Side chains at the interface of a minibinder and phosphinothricin N-acetyltransferase

The starting design was a 63-residue minibinder that laid two helices across a helix of its target, phosphinothricin N-acetyltransferase, and reached the loops on either side. All structures and binding outcomes here were predicted by computer, and none was measured in an assay.

Target sequence: MTKIRPSTESDISAVTAIYAHHVLTGTGTFETTPPSESDMQGRRADVLSKGLPYLVAEVDGGVIGFAYCNWFKPRPAYRFSAEDSIYLAPNAHGKGLGKLLLIELMSQAERCGVRKLIAVIGDSANAGSIGVHTSCGYDKVGVISACGWKFDRWLDIVLMEKTIGAGSSTPPVDPVA

Starting binder: MSEEEEEELDEWYRELIKRIRKMIKKYSGSGSSSKKTRRRYLELLKIVLKAYEKFRRRRRRRR

A model of the two together, with the target as the first chain:
């Protein structure tokens, strides 16, 4: 049984393992040393302190993916624009789980008052992540070429965006502190 | 999860553990930066093994 749900503290060991895999083997993050479990707990707490979603994908009781969003930049003018992040264990890639995670993330972000979601996808060859975001209605904004260095090569990022909720048609409402 | 999917996830954990053990071995030198990096990977290995054991227990219970 597949379930997309809010994370709990007990999920973070699995989240840490999944993220470490992507740090060590892939370009979907430009981090090069896997964060500790304590680091990952702190990152989750930061997202939740802003009232933003931090979700896990659970299949038959096991966490095999996670997704969250956070302010695009740590400046107050960006508090209604969030960058999404999605990571899966390799056996879940291409099985629709990434789309399920992103759909629920978009829904919860909208309820939190987010008006724009932004994807910063490394590398430009990452057809899986680009495809998932495209399938959820994101539009490609552009490519910043050769801005990251990992695995002894230069990497691009692909920028994608999705307007959610009322978008820019109305002023935003500050989330309750 | 299908039996095939469970075997894929088991394999994924085993490969991740193997990769982390290689990093620990890589940073086995006597330099202080190697020692700090090795300790971080040792801590990471412990967390990944904990997650893997939870997965194996769930898999056994379904048999």
């Amino acid at each position: 049984m597949t379930k997309i749900r809010p994370s709990t503290e007990s999920d973070i060991s699995a989240v840490t393992a999944i993220y470490a895999h992507h740090v060590l083997t892939g370009t979907g993050t430009f981090e090069t040393t896997p964060p500790s479990e304590s680091d990952m707990q702190g990152r989750r707490a930061d997202v939740l302190s802003k009232g933003l979603p931090y979700l896990v994908a659970e299949v038959d009781g096991g966490v095999i993916g996670f997704a969250y969003c956070n302010w695009f930049k740590p400046r107050p003018a960006y508090r209604f624009s969030a960058e999404d992040s999605i990571y899966l264990a390799p056996n879940a890639h291409g099985k629709g789980l990434g789309k399920l995670l992103l759909i629920e993330l978009m829904s919860q972000a909208e309820r939190c008052g987010v008006r724009k979601l932004i994807a910063v996808i490394g590398d430009s060859a990452n057809a899986g992540s680009i495809g998932v975001h495209t399938s959820c209605g994101y539009d490609k904004v552009g490519v910043i070429s050769a801005c990251g260095w990992k695995f002894d090569r230069w990497l691009d990022i692909v920028l994608m965006e999705k307007t959610i909720g009322a978008g820019s048609s109305t002023p935003p409402v500050d989330p309750v502190a | 999860m299908s039996e095939e999917e469970e075997e894929e996830l088991d394999e994924w954990y085993r490969e991740l553990i193997k990769r982390i053990r290689k990093m620990i071995k890589k940073y086995s030198g006597s330099g202080s930066s190697s020692k700090k990096t090795r300790r971080r990977y040792l801590e990471l290995l412990k967390i990944v093994l904990k997650a893997y054991e939870k997965f194996r227990r769930r898999r056994r219970r379904r048999r």

On the binder's first helix, Trp12 nestled among target Ala17, Ile18, His21, Ala89 and Pro90, while Glu5 formed a salt bridge with target Lys95. On the second, Tyr41, Leu44, Ile47 and Val48 covered a surface running from target Pro34 to Ser13. Each variant was made from the best design so far, the incumbent, and compared with it.

The first variant combined S2T and A51G, and predicted affinity increased greatly. Binder residue 2, in the opening loop, had no lasting contact as either serine or threonine. Ala51, on the second helix, had grazed target Ser13 and Ala14, and glycine gave that up. Binder Leu16 and Ile47 also lost their packing against target Ala17 and Thr16, respectively. The contacts did not explain the gain, but both substitutions passed into the new incumbent.

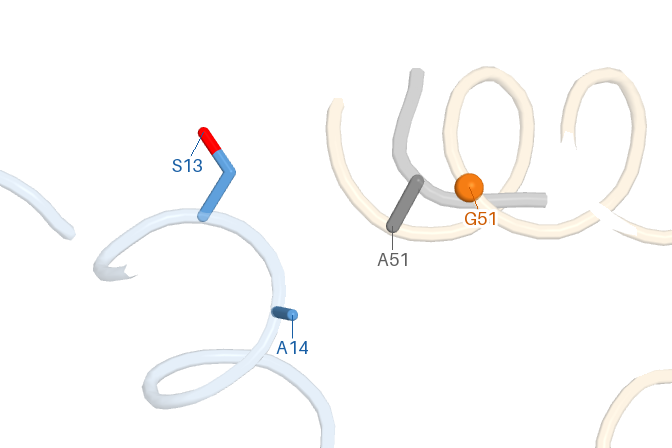
A51G beside target Ser13 and Ala14, with the old side chain gray, the new residue orange and the target's residues blue. In every panel, a dashed line is a polar contact in that particular model; some don't hold up in repeat predictions, and the text doesn't count them.

E5I with L44A was predicted to impair binding severely. Binder Glu5 now only brushed target Lys95, whereas Leu44 rested against target Ala20 and Pro34. Alanine is probably too short to fill that nonpolar patch, although the variant could not be placed reliably and either substitution may have been responsible.

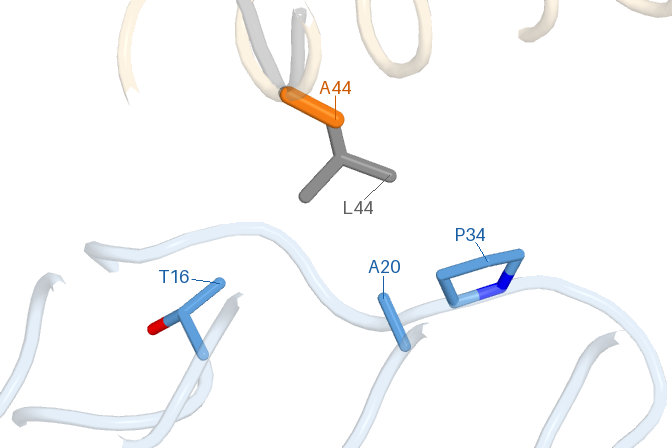
L44A overlaid on the incumbent's pose, with target Thr16, Ala20 and Pro34.

Pairing W12F with I47H made the design far less likely to bind, by the model. Phenylalanine kept an aromatic ring but lacked the nitrogen through which Trp12 hydrogen-bonded to target His21. Histidine put a polar ring where Ile47 had lain against target Ser13 and Glu37. No dependable complex emerged, and the two effects could not be separated.

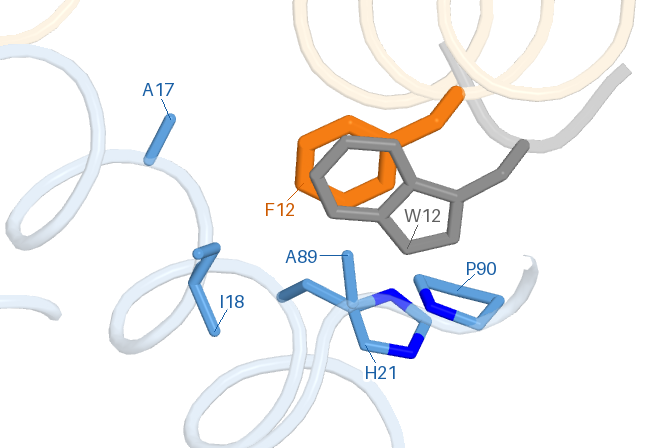
W12F among target Ala17, Ile18, His21, Ala89 and Pro90.

E8R and L44K together were expected to reduce affinity sharply. The binder sat differently: Arg8 held no steady contact where glutamate had packed against target Ala92, and Lys44 merely skimmed target Thr33 instead of covering Ala20 and Pro34. A charged side chain plausibly suited that nonpolar patch poorly.

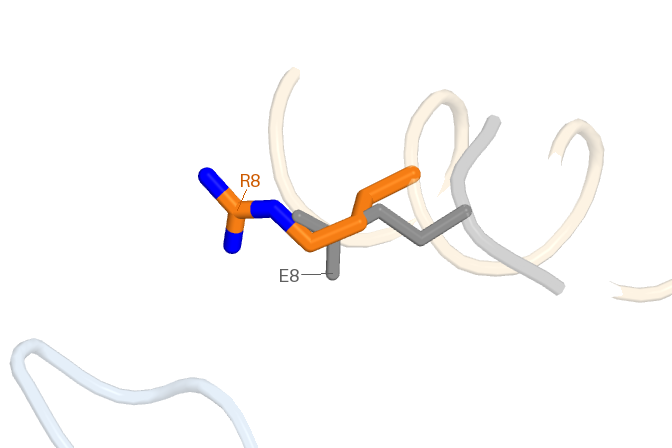
E8R with the old binder overlaid on the new pose and no target residue near enough to draw.

With W12K and L44K, predicted affinity decreased steeply. Lysines replaced both the indole lying against target Ile18, His21, Ala89 and Pro90 and the leucine on target Ala20 and Pro34. The model found no convincing placement, perhaps because burying either charge would strip away water with little in return.

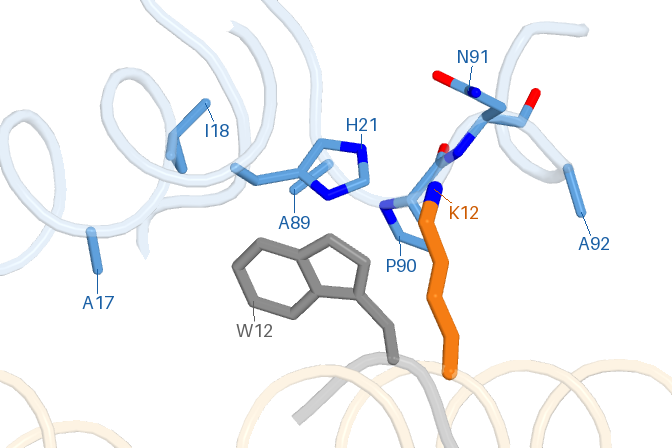
W12K overlaid on the incumbent's pose, with target residues including Ile18, His21, Ala89 and Pro90.

The variant carrying E5N and L9E was predicted to bind much more weakly. Asn5 hydrogen-bonded to target Lys95, and Glu9 leaned on target Asn91 where leucine had lightly touched Ile64 and Pro90. Binder Tyr41 gained target Thr33, while binder Met1 lost its backbone hydrogen bond to target Asp60. These exchanges did not clearly account for so large a drop, though an acid near nonpolar residues may have been costly.

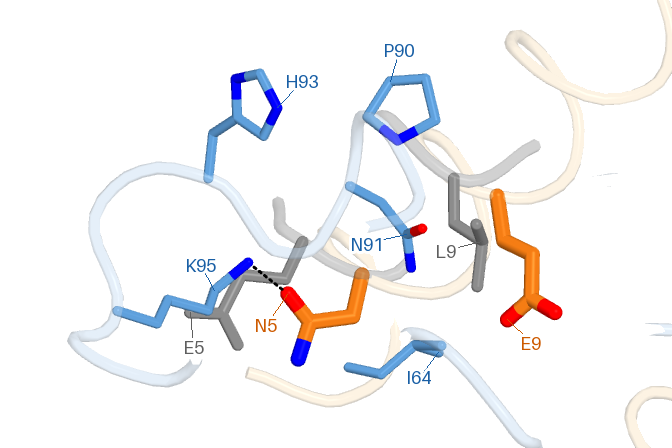
E5N and L9E near target Ile64, Pro90, Asn91, His93 and Lys95.

I47W plus R58H brought a large decrease in predicted affinity. Ile47 had fitted against target Ser13 and Glu37, and Arg58, farther along the second helix, against target Gly61. Tryptophan may have been too bulky or histidine too short, but the binding geometry was too uncertain to tell.

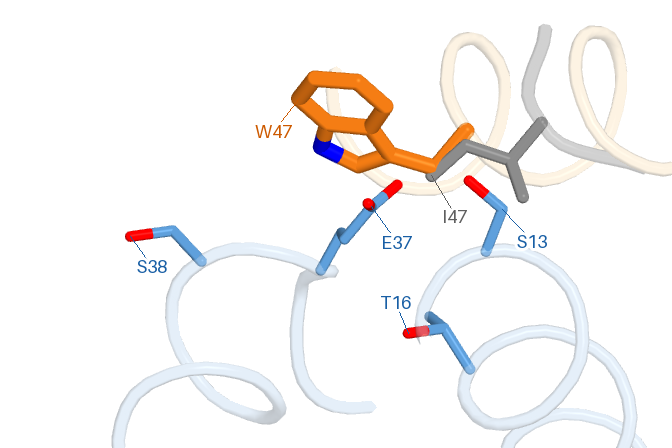
I47W beside target Ser13, Thr16, Glu37 and Ser38.

Introducing E8Y and L9V was expected to reduce affinity greatly. A large ring replaced the glutamate on target Ala92, and a shorter side chain replaced the leucine near target Ile64 and Pro90. No credible pose resulted. Valine favors helices less than leucine does, so the first helix itself may have suffered.

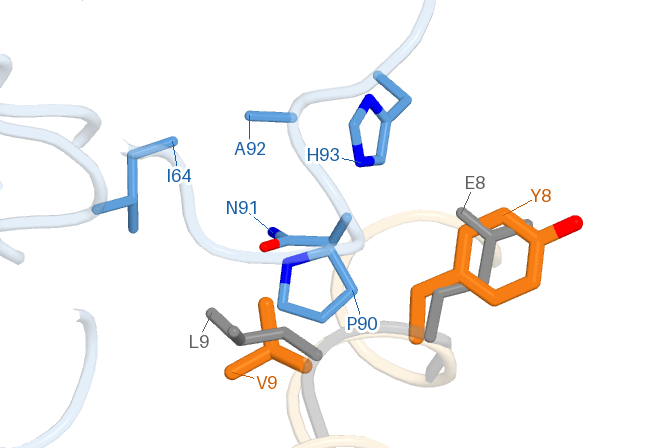
E8Y and L9V near target Ile64, Pro90, Asn91, Ala92 and His93.

By the model, L16F with R40Y was far less likely to bind. Leu16 had packed against target His21, and Arg40 had formed a salt bridge with target Asp39. Tyrosine could not supply that charge, and phenylalanine might have crowded the histidine, but without a trustworthy pose both explanations remained guesses.

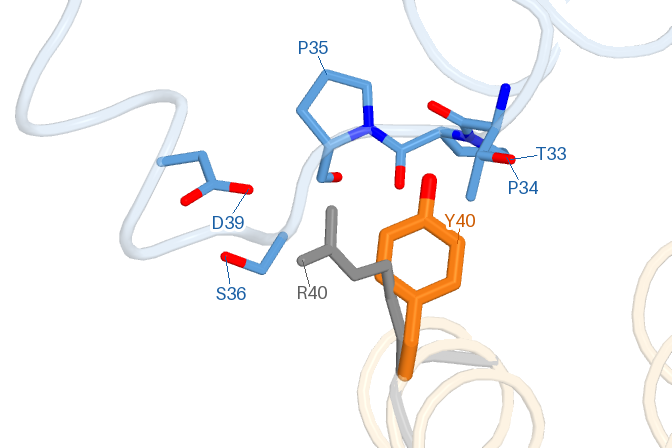
R40Y overlaid on the incumbent's pose, with target Thr33 through Ser36 and Asp39.

E5D and E15D left predicted affinity essentially unchanged. The shorter Asp5 settled against target Ala92 and His93 instead of brushing Lys95, and binder Glu8 picked up target Pro90. Binder residue 15 had no stable contact either way. Keeping both charges probably made these substitutions mild, and the incumbent stayed.

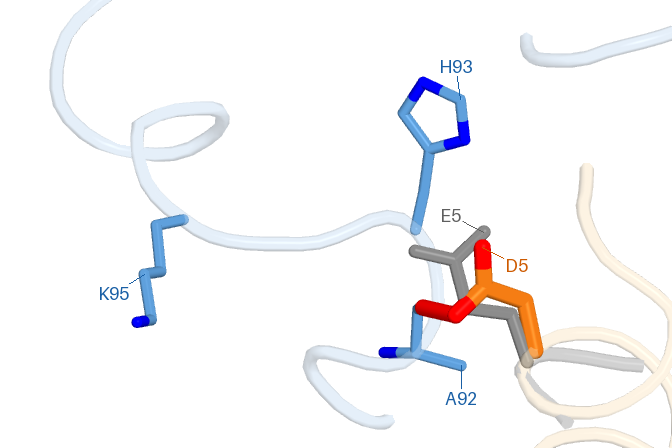
E5D beside target Ala92, His93 and Lys95.

Combining L9E and R40Y was predicted to impair binding badly. The pair put an acid in place of the leucine near target Ile64 and Pro90 and removed the positive partner of target Asp39, leaving the pose unresolved. Each substitution had now appeared in two poor variants, though never alone.

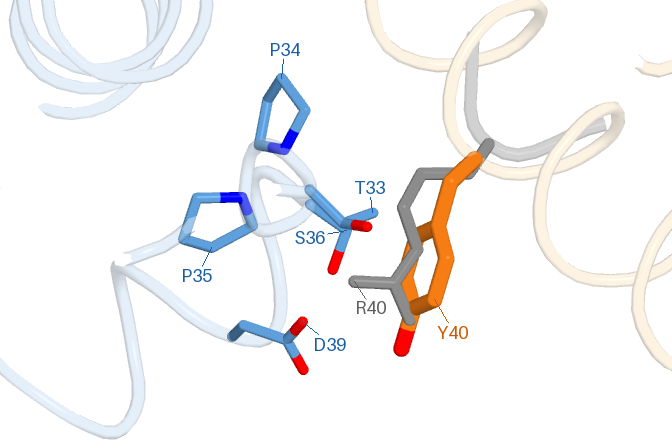
R40Y near target Thr33, Pro34, Pro35, Ser36 and Asp39.

Predicted affinity fell a long way with W12H and V48F. Histidine offered a smaller, more polar ring to the site around target His21 and Pro90, while phenylalanine added bulk where Val48 had met target Ala17. The binder had no reliable placement, possibly because one site was underfilled and the other crowded.

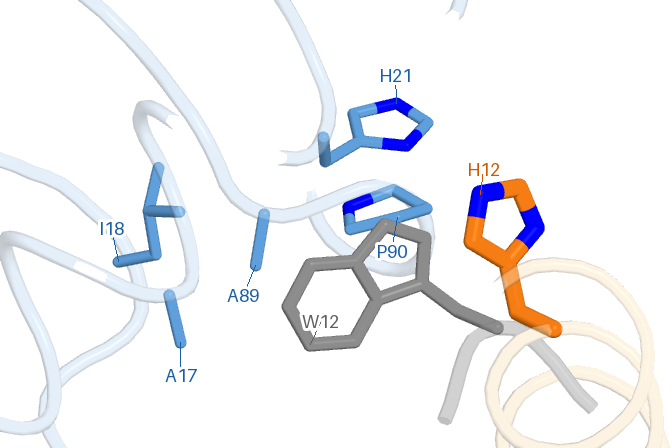
W12H among target Ala17, Ile18, His21, Ala89 and Pro90.

E8R alongside I20R was expected to reduce affinity heavily. One arginine reversed the charge next to target Ala92, and the other replaced an isoleucine that only grazed target Leu24. No clear pose formed. Ile20 may have helped hold the binder's own helices together, something its target contacts could not reveal.

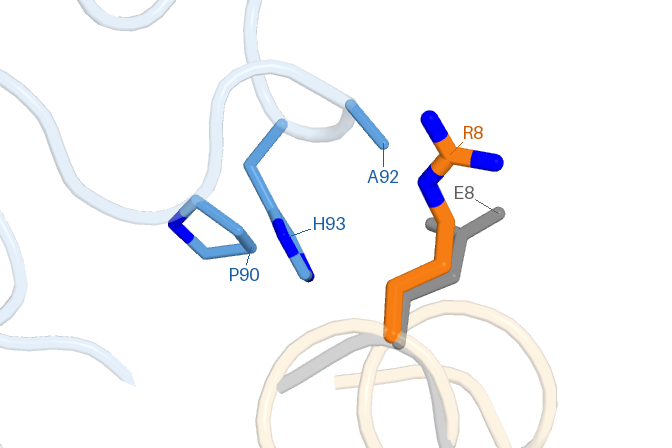
E8R overlaid on the incumbent's pose, with target Pro90, Ala92 and His93.

M23L and R62F made binding much less likely, by the model. Met23 had made only glancing contact with target Leu24, but Arg62, near the binder's end, had packed against target Asp60 and formed a salt bridge with it. Losing that charge pair seemed the likelier cause, although the variant gave no dependable structure to inspect.

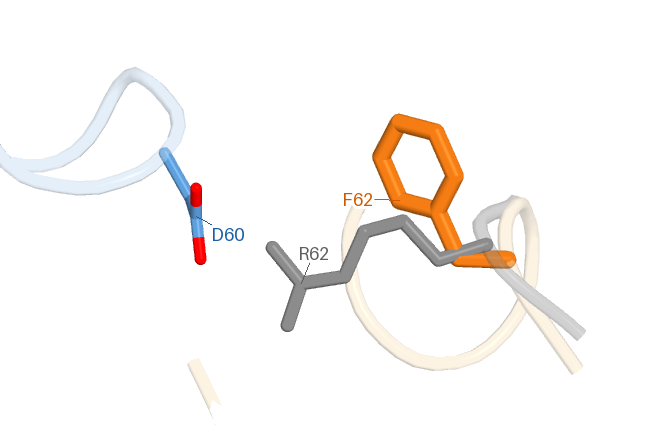
R62F overlaid on the incumbent's pose, with target Asp60.

W12F with G51V was predicted to improve binding. Phe12 kept the packing against target His21, Ala89 and Pro90, while giving up Ile18 and the hydrogen bond. Val51 rested on target Ser13 and Ala14, which glycine had not reached, and binder Leu16 and Ile47 regained target Ala17 and Thr16. The added packing may have outweighed the losses, and this variant became the incumbent. W12F had fared poorly beside I47H, so its partner substitution evidently mattered.

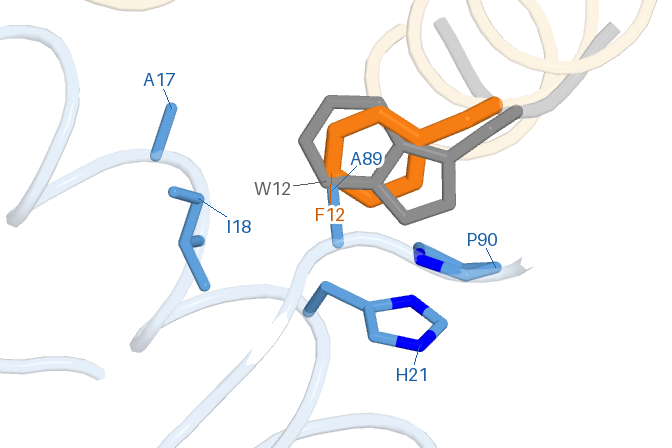
W12F with target Ala17, Ile18, His21, Ala89 and Pro90 around it.

F12L and V51T caused a large decrease in predicted affinity. Leucine removed the flat ring facing target His21, Ala89 and Pro90, and threonine swapped a methyl for a hydroxyl next to target Ser13 and Ala14. The model could not settle on a pose, consistent with a need for aromatic packing, a nonpolar residue 51, or both.

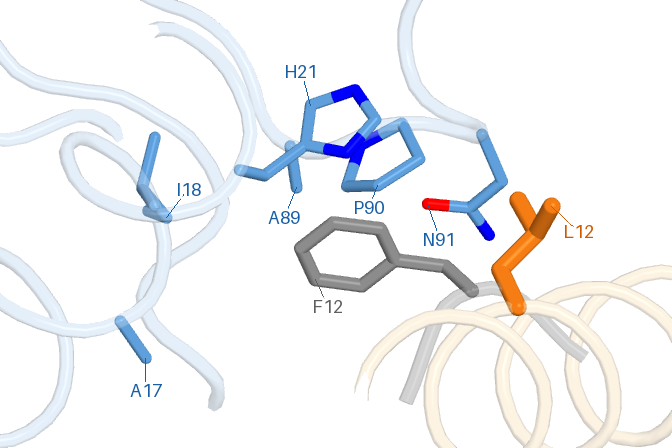
F12L among target Ala17, Ile18, His21, Ala89, Pro90 and Asn91.

The pair E5Q and R40M was predicted to weaken binding greatly. In the incumbent, Glu5 formed a salt bridge with target Lys95, and Arg40 both paired with target Asp39 and hydrogen-bonded to the backbone of target Pro34. Gln5 kept no steady contact, Met40 simply lay against target Thr33, and binder Ile47 lost target Thr16. Neutral side chains apparently could not stand in for one or both charges.

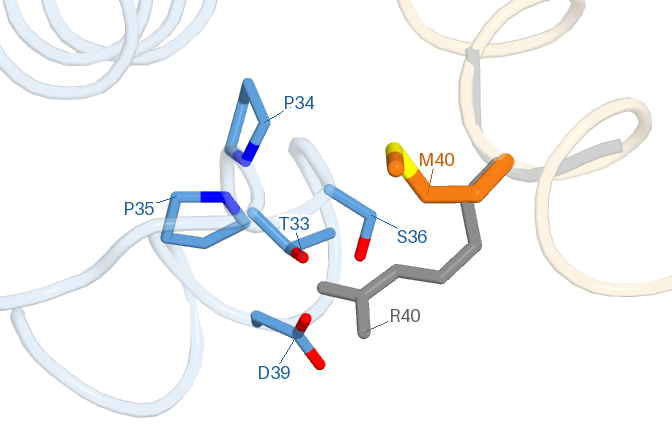
R40M near target Thr33, Pro34, Pro35, Ser36 and Asp39.

With E5K and R58G, predicted affinity decreased. Lys5 lost the salt bridge to target Lys95, which would be expected to repel it, and only brushed target Thr2. Gly58 had no side chain to reach target Gly61. Binder Phe12 gained target Ile18, but binder Ile47 lost target Thr16, and the incumbent was retained.

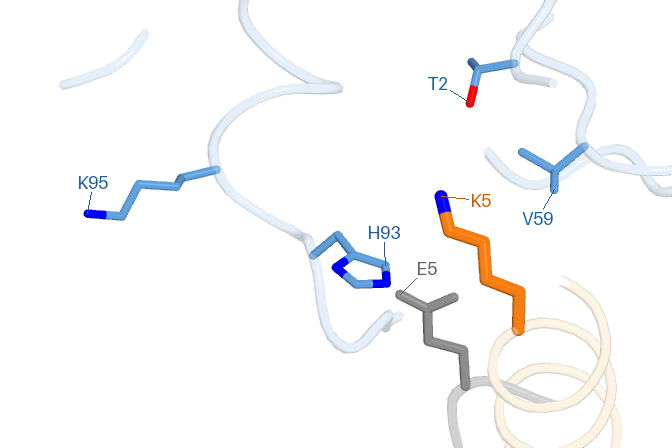
E5K near target Thr2, Val59, His93 and Lys95.

The best design overall was the one produced by W12F and G51V. It differed from the start by S2T, W12F and A51V, had a confidently modelled interface, and was predicted to be far more likely to bind.

Final binder: MTEEEEEELDEFYRELIKRIRKMIKKYSGSGSSSKKTRRRYLELLKIVLKVYEKFRRRRRRRR

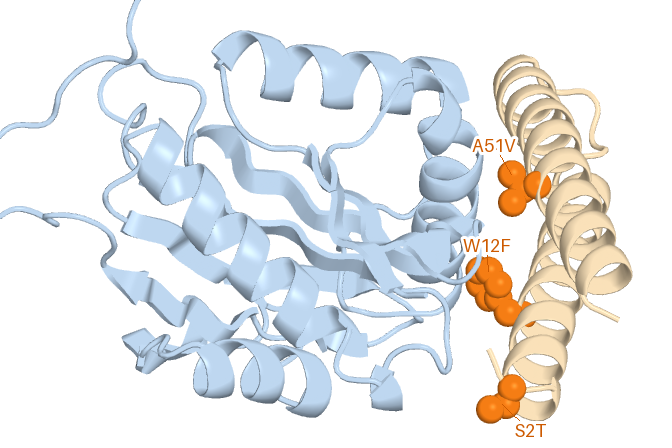
The whole final complex, with the target pale blue, the binder pale orange and the side chains that differ from the start as orange spheres.

Because substitutions came in pairs, the preferences of single positions remained inferences. The predictions favored a nonpolar aromatic ring at binder position 12, phenylalanine or tryptophan, against target His21, Ala89 and Pro90, with the hydrogen bond dispensable. Around it they favored moderately sized aliphatic side chains: Leu16 on target Ala17 and His21, Leu44 on target Ala20 and Pro34, Ile47 on target Ser13, Thr16 and Glu37, and Val48 on target Ala17. Glycine was accepted at binder position 51, but the best design paired Phe12 with a valine there, against target Ser13 and Ala14.

At the edges, the predictions favored an acid at binder position 5 near target Lys95, Arg40 facing target Asp39, and Arg58 and Arg62 by the target loop holding Asp60 and Gly61. They disfavored variants that put charge at binder positions 9, 12, 20 or 44, introduced rings at 8, 16, 47 or 48, shrank Leu44, placed leucine or histidine at 12, or removed those edge arginines.